# Reading a K-box surface, one antibody edit at a time

The target is a K-box domain-containing protein from the goat grass *Aegilops tauschii* subsp. *strangulata*, and the chain shown may be only one domain of it. The K-box is best known from plant MADS-box proteins, where it forms helices that help these proteins pair up.

Target sequence: MLVIPELEQEVKLQSESKSTRKELRHLRMERDSVEDTIHRLEWSLQFEDLTENEKGKLLSEHDNLLQKLKGIRCLLRDAQMQHHQKFHKVWGQLMKTGYQNSRFAHQVMYL

The binder is an antibody Fv, the paired variable domains of a heavy chain (H:) and a light chain (L:).

Starting binder, heavy and light chains: VH: QVQLVQSGAEVKKPGASVKVSCKASGYSITYYEMVWVRQAPGQGLEWMGDLDPYVDKTFYSENFKGRVTMTRDTSTSTVYMELSSLRSEDTAVYYCARFNDDDDSLDHWGQGTLVTVSS VL: DIQMTQSPSSLSASVGDRVTITCQASQDVAKQLSWYQQKPGKAPKLLIYYTDKLEDGVPSRFSGSGSGQDYTLTISSLQPEDFATYYCLQLRFLPSTFGQGTKLEIK

This is the structural model for those sequences.
């Protein structure tokens, strides 16, 4: 028998989970984009015939991208930790009520 | 403009495999799950499974588990559905559809791919 | 798996009629239900999402309602282009499940 008063909390948590999923997807896309650019720059530095001026410009951009990547990884770790803290209790509640087959429970598990 | 374009019709013998592609344009495929749905001739719609193409996680209907594989190639904005050990009852039109989790809907559909399994 | 039972399975109606199609879920789907229209040889088209929200570009004669296990699609004044098969889909539980469809035919 499911308690009706907790439905409002479930709906609110579903909305918050969707927001968190979007944040994580955005950060992961940004990370992947920066990593791809870094790999292309590293290939150019290793294999292309570059003038000293061109090489200097690419090395400077490479350093900037590494620092950006470090920042993105930090933001990702923090967002994942905040998600775990917020939704750990929700997972426990879903298991008690037999809603482990819900799309919401699946989405929370695999963030 | 969101568009899902599927690969062309296939004719297969029983026991073979088929791999249907679904190429997305007008959005980044990593933002949305992709769902595969099939429809046998004269029948209703049947959910096969879904793929979250960013985290590369899948959920398959038990009716297809062990025979279906859903994959993606983010560099070409394409998702794939492969169905193995084909039988005559797998003859159907196969659709990809974009799952919009803000709206809880399948808001865009591919044109469908007819797969015919005959001996 | 959640069973979705549509009623009626088929329906004959005239242009201008008010048509009601129902979808009953075997469990509470918490309004996570959408409606699709499919014409022969075409992919399904989203009409209504989250029970009662009209998809952009869908005529206002289409409306949805319901909660819990019971949901309804209504066409207020049937047009010639509305003759099609209609499906509900629940999205609360995995696997997501379609209703068996309702074929709407011209009388």
């Amino acid at each position: 028998m499911l308690v009706i008063p907790e439905l409002e909390q479930e709906v609110k948590l579903q909305s918050e989970s969707k927001s968190t999923r979007k944040e994580l997807r955005h950060l992961r896309m940004e990370r992947d984009s920066v990593e791809d650019t870094i790999h292309r720059l590293e290939w150019s530095l290793q294999f292309e015939d570059l003038t000293e001026n061109e090489k200097g410009k690419l090395l400077s951009e490479h350093d900037n991208l590494l620092q950006k990547l470090k920042g993105i990884r930090c933001l990702l770790r923090d967002a994942q930790m905040q998600h775990h803290q917020k939704f750990h209790k929700v997972w426990g509640q879903l298991m008690k009520t037999g809603y482990q087959n819900s799309r919401f429970a699946h989405q929370v598990m695999y963030l | 403009q969101v568009q899902l374009v599927q690969s062309g019709a296939e004719v297969k013998k029983p026991g073979a495999s088929v791999k249907v592609s679904c190429k997305a344009s007008g959005y980044s495929i990593t933002y949305y799950e992709m769902v595969w749905v099939r429809q046998a001739p004269g029948q209703g719609l049947e959910w096969m499974g879904d793929l979250d193409p960013y985290v590369d996680k899948t959920f398959y209907s038990e009716n297809f588990k062990g025979r279906v594989t859903m994959t993606r190639d983010t560099s070409t904005s394409t998702v794939y559905m492969e169905l193995s050990s084909l039988r005559s009852e797998d003859t159907a039109v196969y659709y990809c559809a974009r799952f919009n989790d803000d709206d809880d809907s399948l808001d865009h559909w591919g044109q469908g791919t007819l797969v015919t399994v005959s001996s | 798996d959640i069973q979705m039972t549509q009623s009626p399975s088929s329906l004959s109606a005239s242009v201008g009629d008010r048509v009601t199609i129902t979808c009953q879920a075997s469990q509470d789907v918490a309004k996570q239900l959408s409606w699709y229209q499919q014409k022969p040889g075409k992919a399904p088209k989203l009409l209504i999402y989250y029970t009662d929200k009209l998809e952009d570009g869908v005529p206002s004669r289409f409306s949805g309602s319901g909660s819990g296990q019971d949901y309804t699609l209504t066409i207020s004044s049937l047009q010639p282009e509305d003759f099609a098969t209609y499906y509900c889909l629940q999205l609360r539980f995995l696997p997501s499940t379609f209703g068996q469809g309702t074929k709407l035919e011209i009388k």

Residues are numbered straight along each chain as shown, not by an antibody numbering scheme. Nothing here was measured: the structures are models, and the binding outcomes are predictions computed from them.

## The site

The antibody sits on a strongly basic patch. One target helix lines up Lys18, Arg21, Lys22, Arg25 and Arg28 along the face the heavy chain covers. A second region supplies Tyr99, Asn101, Ser102, Arg103 and His106, and the end of the chain, Tyr110 and Leu111, lies close by.

The starting binder meets this charge with acid. H:Asp52, H:Asp101, H:Asp102 and H:Asp104 form salt bridges along the basic helix, while H:Glu33 and H:Asp50 hold the target's Arg103. The third light-chain loop, L:Leu91 to L:Ser96, settles around Arg103 and its neighbors, and L:Arg92 reaches the target's Glu10.

Each step below tests one or more edits on the current lead. If the prediction improves, the edited binder becomes the lead; otherwise its edits are dropped.

## Step 1: H:Tyr54 to Leu

H:Tyr54, in the second heavy-chain loop, lies against the target's Arg28 and hydrogen-bonds to Arg31. The edit swaps its polar aromatic ring for a smaller, greasy side chain.

With leucine here, the binder is predicted to grip the target about the same, so the lead stays as it was. Leucine rests against Arg21, Arg28 and Leu111, and its backbone hydrogen-bonds to Arg28. These new contacts may make up for the lost bond to Arg31.

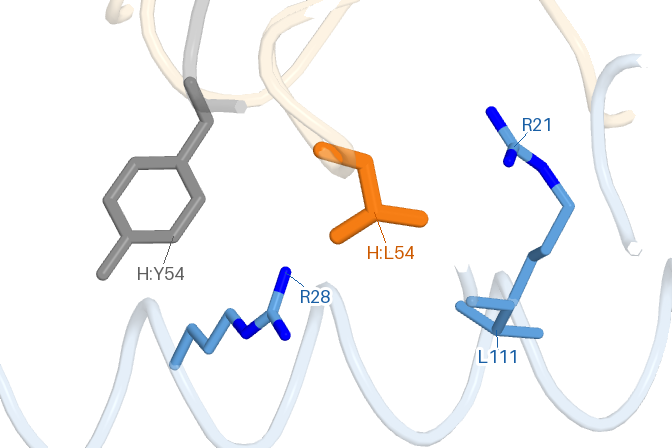
Close-up of H:Tyr54 to Leu, with the old side chain in gray, the new one in orange, and the target's Arg21, Arg28 and Leu111 in blue. Dashes in these pictures mark polar contacts in a single prediction; the discussion ignores those that don't recur across predictions.

## Step 2: H:Tyr31 to Leu, H:Phe99 to Gln, L:Arg92 to Gln

H:Tyr31 packs against the target's Arg25 and Met29, with a backbone hydrogen bond to Arg25. H:Phe99 covers part of Arg103. L:Arg92 pairs with Glu10, leans on Tyr99, and joins Arg103 backbone to backbone.

The combined effect of these edits on predicted binding is detrimental, and all three are dropped. The model places none of the new side chains with confidence. Glutamine carries no charge, so losing the pairing with Glu10 is a plausible part of the cost, but the step cannot divide the blame.

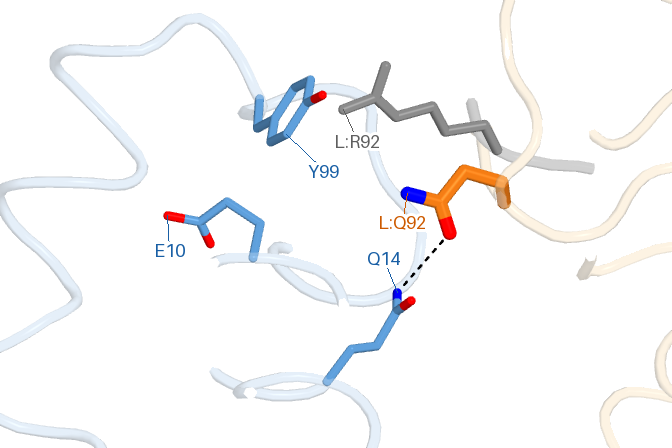
Close-up of L:Arg92 to Gln, with the target's Glu10, Gln14 and Tyr99.

## Step 3: H:Asp52 to Ser, L:Leu91 to Arg, L:Leu94 to Tyr

H:Asp52 forms a salt bridge with the target's Arg25. L:Leu91 offers a backbone hydrogen bond to Arg103. L:Leu94 packs on Arg103 and His106 and pairs with Asn101 through the backbone.

With all three edits, binding is predicted to come out about equal to the current lead, which stays in place. L:Tyr94 keeps every contact the leucine had, while H:Ser52 touches nothing steadily. L:Arg91 keeps its backbone bond but brings positive charge up to Arg103, whose links to H:Glu33, H:Asp50 and L:Ser96 disappear. H:Asp104 now pairs with Arg103, which may offset some of that loss.

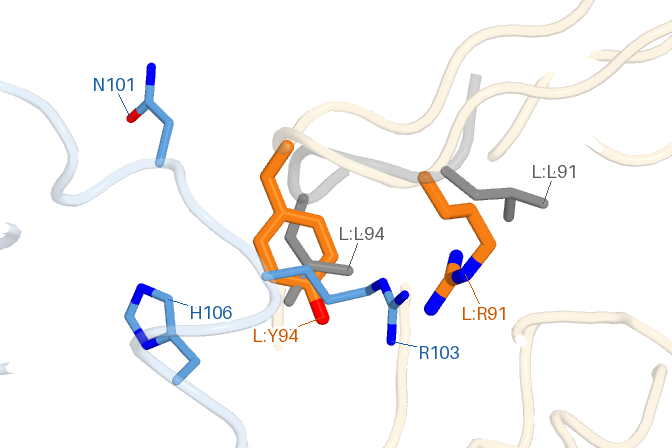
Close-up of L:Leu94 to Tyr and L:Leu91 to Arg, with the target's Asn101, Arg103 and His106.

## Step 4: H:Tyr31 to Glu

H:Tyr31, in the first heavy-chain loop, returns alone. It packs on the target's Arg25 and Met29 and bonds to Arg25 through its backbone. Glutamate trades the ring for a negative charge in a basic neighborhood.

Relative to the current lead, the predicted affinity is neither raised nor lowered, and the tyrosine stays. The model is unsure where the glutamate sits, so the contacts don't explain the result. Attraction to nearby basic residues could be compensating for the lost packing.

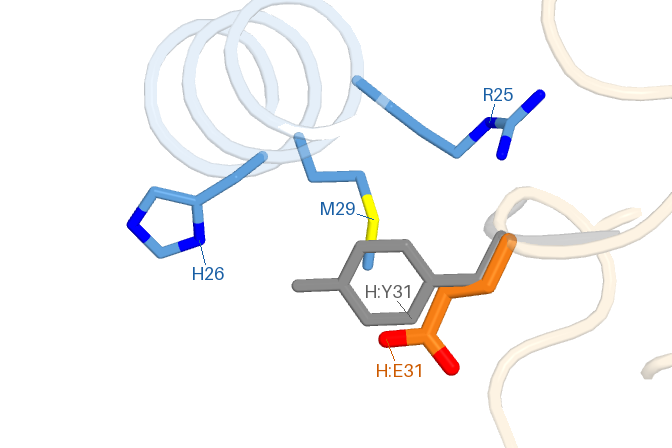
Close-up of H:Tyr31 to Glu, with the target's Arg25, His26 and Met29.

## Step 5: H:Ser105 to Ala

H:Ser105 lies in the third heavy-chain loop and makes no steady contact with the target. The edit removes only a small polar group.

With alanine, the binder is predicted to grip the target about the same, and the lead is unchanged. Alanine makes no steady contact either. Elsewhere, H:Tyr54 gains a hydrogen bond to Arg28, while L:Arg92 and L:Phe93 lose their packing on Tyr99. A neutral result suits a side chain that does not touch the target.

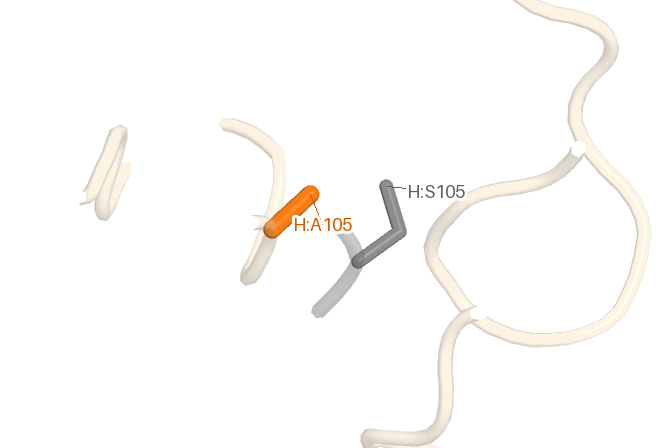
Close-up of H:Ser105 to Ala, where no target residue is close enough to be drawn.

## Step 6: L:Leu91 to Gly

L:Leu91 hydrogen-bonds to the target's Arg103 through its backbone. Glycine keeps a backbone but has no side chain.

The effect on predicted binding is detrimental, and the leucine stays. The glycine is not placed with confidence. Since the listed contact never depended on the side chain, the contacts alone don't account for the loss; the missing bulk may matter to how the loop is held.

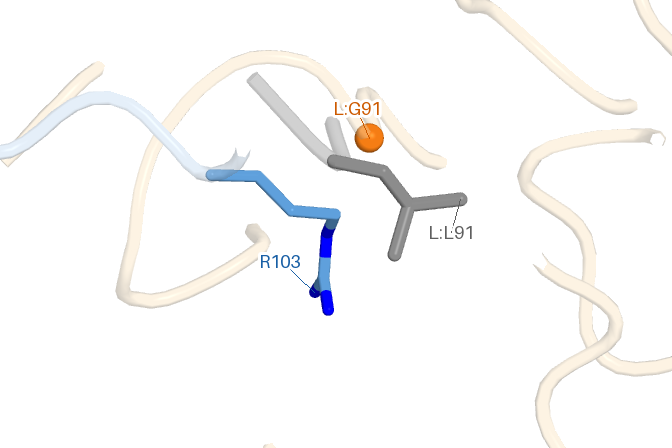
Close-up of L:Leu91 to Gly, with the target's Arg103.

## Step 7: H:Tyr54 to Ala, L:Leu91 to Val, L:Arg92 to Ser

This step trims three side chains at once. H:Tyr54 packs on the target's Arg28 and bonds to Arg31, L:Leu91 bonds to Arg103 through its backbone, and L:Arg92 pairs with Glu10 beside Tyr99.

With these edits, binding is predicted to come out weaker than for the current lead, so none is kept. All three replacements are modelled without confidence. Serine is too short and uncharged to replace arginine's pairing with Glu10, which may contribute, though the edits cannot be separated.

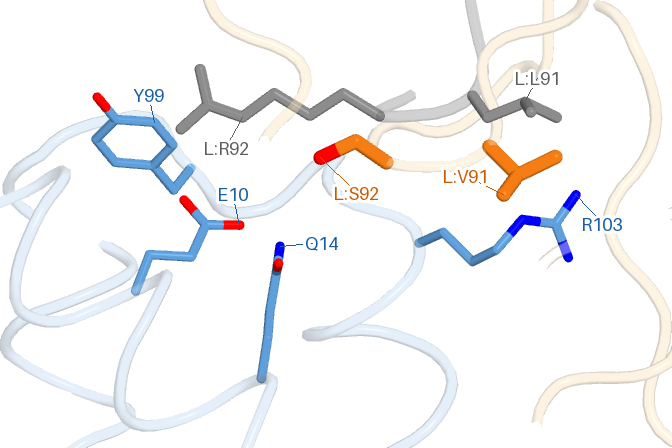
Close-up of L:Arg92 to Ser and L:Leu91 to Val, with the target's Glu10, Gln14, Tyr99 and Arg103.

## Step 8: H:Tyr32 to Lys, H:Tyr54 to Thr, H:Asp104 to Pro

H:Tyr32 only grazes the target's Arg25. H:Tyr54 has its contacts with Arg28 and Arg31, and H:Asp104 forms a salt bridge with Lys18.

Relative to the current lead, the predicted affinity is lowered, and all three edits are dropped. None of the new residues has a confident position. The set adds a positive charge and removes a negative one against a basic surface, which is a likely reason, though no single edit can be singled out.

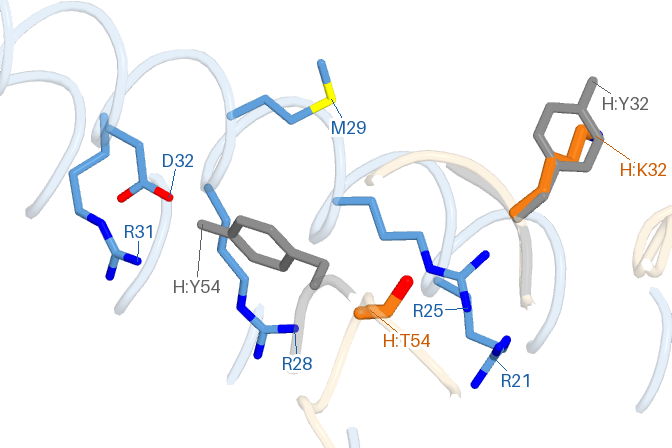
Close-up of H:Tyr54 to Thr and H:Tyr32 to Lys, with the target's Arg21, Arg25, Arg28, Met29, Arg31 and Asp32.

## Step 9: H:Tyr54 to Trp

At H:Tyr54, which touches the target's Arg28 and Arg31, tryptophan offers a larger aromatic surface.

With this edit, the binder is predicted to grip the target about the same, and the tyrosine remains. Tryptophan still packs on Arg28 but loses the hydrogen bond to Arg31. Its broad aromatic face may be enough to break even.

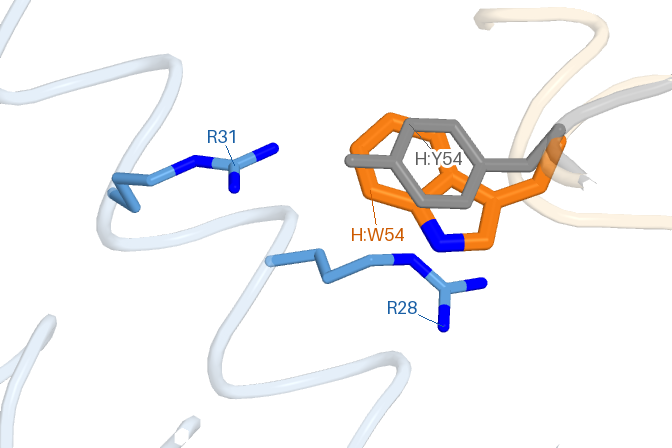
Close-up of H:Tyr54 to Trp, with the target's Arg28 and Arg31.

## Step 10: L:Leu94 to Asp

L:Leu94 packs on the target's Arg103 and His106, and its backbone pairs with that of Asn101. Aspartate is smaller and negatively charged.

The effect on predicted binding is detrimental, and the leucine stays. Although Arg103 is nearby, the model finds no confident position for the aspartate. The likely cost is the greasy bulk that leucine provides.

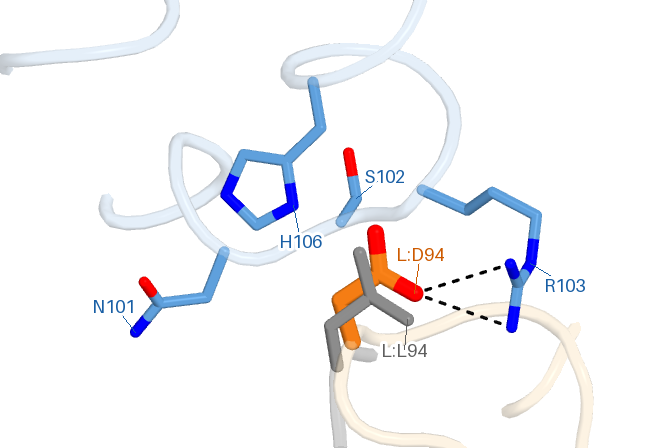
Close-up of L:Leu94 to Asp, with the target's Asn101, Ser102, Arg103 and His106.

## Step 11: L:Ser96 to Lys

L:Ser96, at the end of the same loop, hydrogen-bonds to the target's Arg103. Lysine is much longer and positively charged.

With lysine here, binding is predicted to come out weaker than for the current lead, so the serine is kept. The lysine is not confidently placed. Positive charge close to Arg103 probably repels.

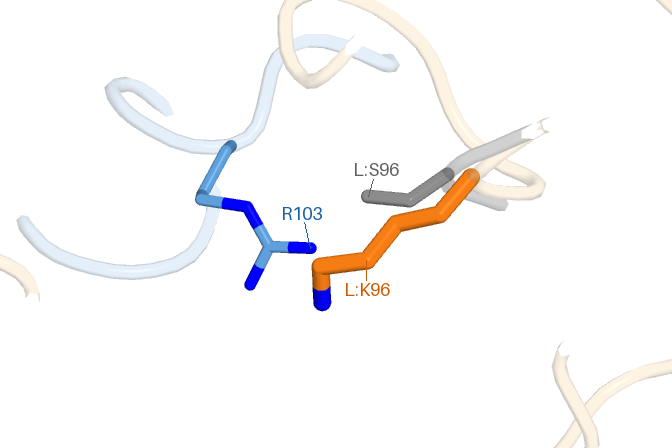
Close-up of L:Ser96 to Lys, with the target's Arg103.

## Step 12: H:Asp101 to Glu

H:Asp101, in the third heavy-chain loop, forms a salt bridge with the target's Arg21, and its backbone bonds to Lys18. Glutamate keeps the charge and lengthens the side chain.

Relative to the current lead, the predicted affinity is neither raised nor lowered, and the aspartate remains. Glutamate keeps both contacts, also pairs with Arg25, and lies against Lys18. The preserved charge fits the neutral result, though the extra contacts bring no predicted gain.

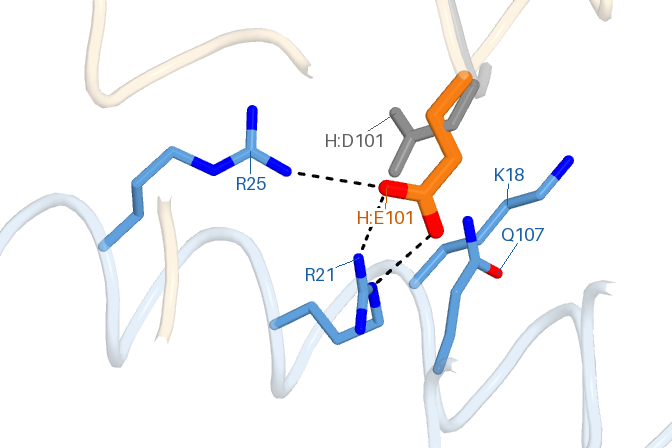
Close-up of H:Asp101 to Glu, with the target's Lys18, Arg21, Arg25 and Gln107.

## Step 13: H:Tyr54 to Arg, H:Thr58 to Ala, H:Asp102 to Asn

H:Tyr54 packs on the target's Arg28 and bonds to Arg31. H:Thr58 has no steady contact. H:Asp102 forms a salt bridge with Lys22.

With these edits together, the binder is predicted to grip the target better, and all three enter the lead. H:Arg54 sits near the like-charged Arg28, yet its side chain hydrogen-bonds to the backbone of Tyr110 and it packs on Leu111. H:Asn102 bonds through its side chain to the backbone of Lys18 and to Arg25, while H:Ala58 still touches nothing steadily. The new polar contacts may outweigh the lost salt bridge, but the gain belongs to the set.

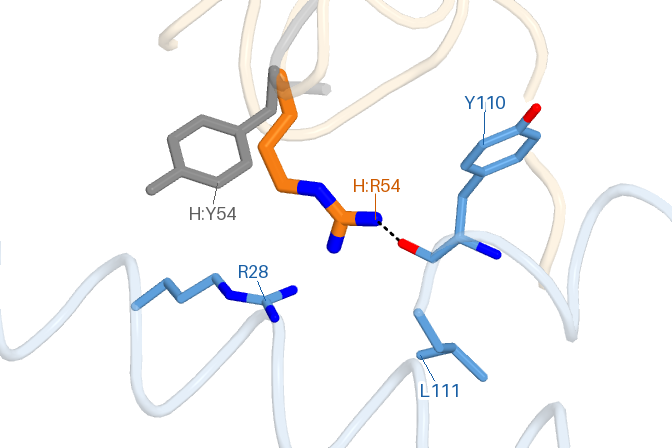
Close-up of H:Tyr54 to Arg, with the target's Arg28, Tyr110 and Leu111.

## Step 14: H:Asn102 to Leu

The new H:Asn102 bonds to the target's Lys18 backbone and to Arg25. Leucine gives up that polarity for a greasy side chain.

The effect on predicted binding is favorable, and H:Leu102 joins the lead. Its backbone now bonds to Lys18, and its side chain packs on Lys18, Lys22 and Arg25, though H:Arg54 loses its packing on Leu111. Lysine and arginine have long carbon stretches beneath their charges, and leucine probably profits from covering them.

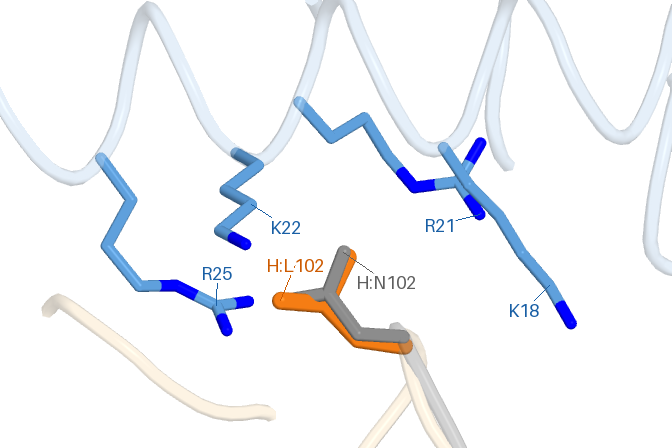
Close-up of H:Asn102 to Leu, with the target's Lys18, Arg21, Lys22 and Arg25.

## Step 15: H:Ile29 to Val

H:Ile29, in the first heavy-chain loop, has no steady contact with the target. Valine is slightly smaller and just as greasy.

With valine, binding is predicted to come out stronger than for the current lead, and the edit is kept. Valine does not touch the target either, and nearby H:Tyr31 and H:Leu102 each lose some packing, on Arg28 and Arg25 respectively. The contacts don't explain this gain.

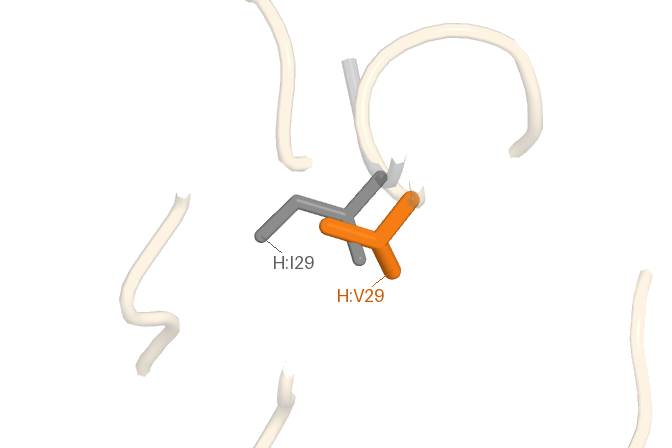
Close-up of H:Ile29 to Val, where no target residue is close enough to be drawn.

## Step 16: L:Gln32 to Phe

L:Gln32, in the first light-chain loop, hydrogen-bonds to the target's Gln14. Phenylalanine is larger and cannot form that side-chain bond.

Relative to the current lead, the predicted affinity is lowered by a large margin, and the glutamine stays. Phenylalanine still packs on Gln14, so the contact becomes greasy rather than polar. Losing the match between two polar side chains is a likely part of the cost, though perhaps not all of so large a drop.

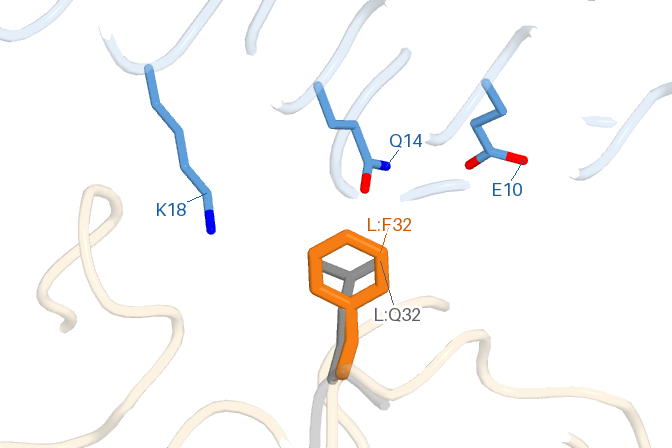
Close-up of L:Gln32 to Phe, with the target's Glu10, Gln14 and Lys18.

## Step 17: L:Tyr50 to Arg

L:Tyr50, in the second light-chain loop, makes only slight contact with the target's Val11 and Lys18. Arginine brings a positive charge to the spot.

With arginine, the binder is predicted to grip the target worse, and the tyrosine is kept. The new side chain ends up close to Lys18, and repulsion between like charges is the probable reason.

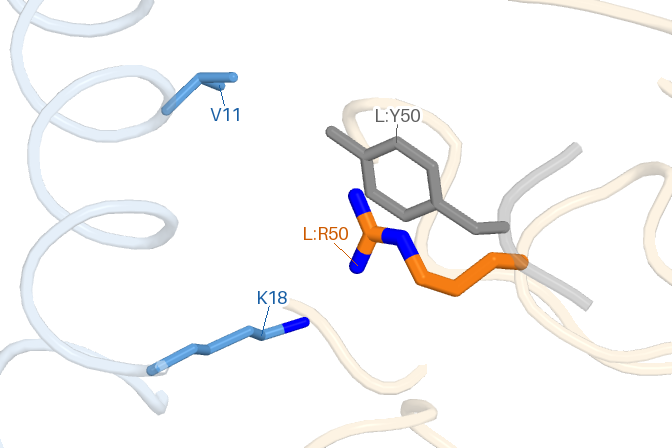
Close-up of L:Tyr50 to Arg, with the target's Val11 and Lys18.

## Step 18: H:Arg54 to Trp

In the current lead, H:Arg54 packs on the target's Arg28 despite their matching charges, and its side chain hydrogen-bonds to the backbone of Tyr110 and Leu111. Tryptophan offers aromatic surface instead.

The effect on predicted binding is detrimental, and the arginine stays. Tryptophan packs on Arg28 and Leu111 but loses the hydrogen bonds to the chain end, which probably count for more here than added surface.

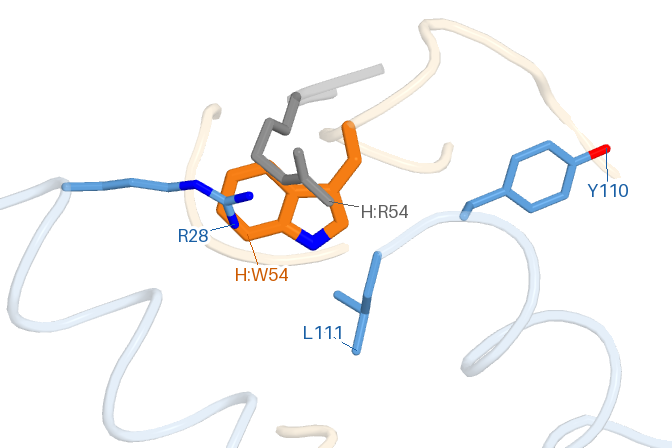
Close-up of H:Arg54 to Trp, with the target's Arg28, Tyr110 and Leu111.

## The final binder

The best design overall is the lead from step 15. It differs from the starting binder by H:Ile29 to Val, H:Tyr54 to Arg, H:Thr58 to Ala and H:Asp102 to Leu. It is predicted to bind far better than the start, with moderate confidence in its modelled interface.

Final binder, heavy and light chains: VH: QVQLVQSGAEVKKPGASVKVSCKASGYSVTYYEMVWVRQAPGQGLEWMGDLDPRVDKAFYSENFKGRVTMTRDTSTSTVYMELSSLRSEDTAVYYCARFNDLDDSLDHWGQGTLVTVSS VL: DIQMTQSPSSLSASVGDRVTITCQASQDVAKQLSWYQQKPGKAPKLLIYYTDKLEDGVPSRFSGSGSGQDYTLTISSLQPEDFATYYCLQLRFLPSTFGQGTKLEIK

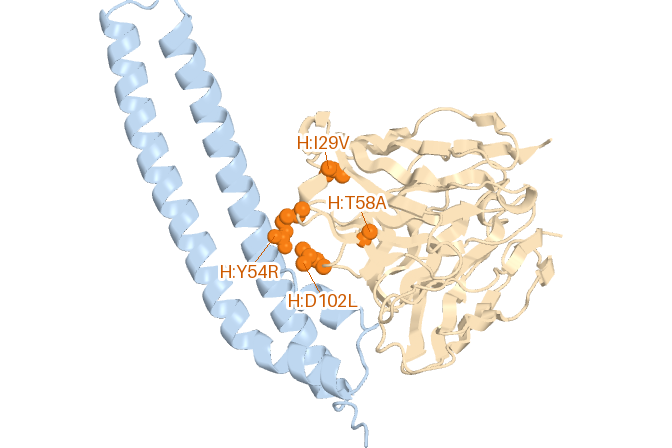
The whole final complex, with the target in pale blue, the binder in pale orange, and the side chains that differ from the start as orange spheres.

## What this target wants from a binder

The predictions favor acid where it meets the basic patch, but not at every position. In the final model, H:Asp101 and H:Asp104 pair with the basic helix, and H:Glu33 and H:Asp50 hold Arg103. Position 101 accepts either acid. At 102, leucine is predicted to do better than asparagine, and the original aspartate was given up along the way, so a greasy side chain lying along lysine and arginine can serve where a charge is not essential.

H:54 is tolerant but selective. Tyrosine, leucine and tryptophan look equivalent in the starting binder, while in the improved one arginine is favored over tryptophan, probably for its bonds to the chain end. Alanine and threonine appear only in weaker combinations, so their own effects remain unknown.

On the light chain, the predictions favor a greasy or aromatic side chain at L:94, a small polar one at L:96, and glutamine at L:32. L:91 does poorly as glycine. L:Arg92 is worth keeping for its pairing with Glu10, although its replacements were tried only alongside other edits.

The clearest thing to avoid is new positive charge near Arg103 or Lys18, as at L:96 and L:50. It is not an absolute rule: H:Arg54 sits beside Arg28 and is still favored, apparently because it has polar partners within reach. Finally, H:Ile29 to Val is a reminder that a residue with no steady contact can still shift the prediction, for reasons the contacts don't show.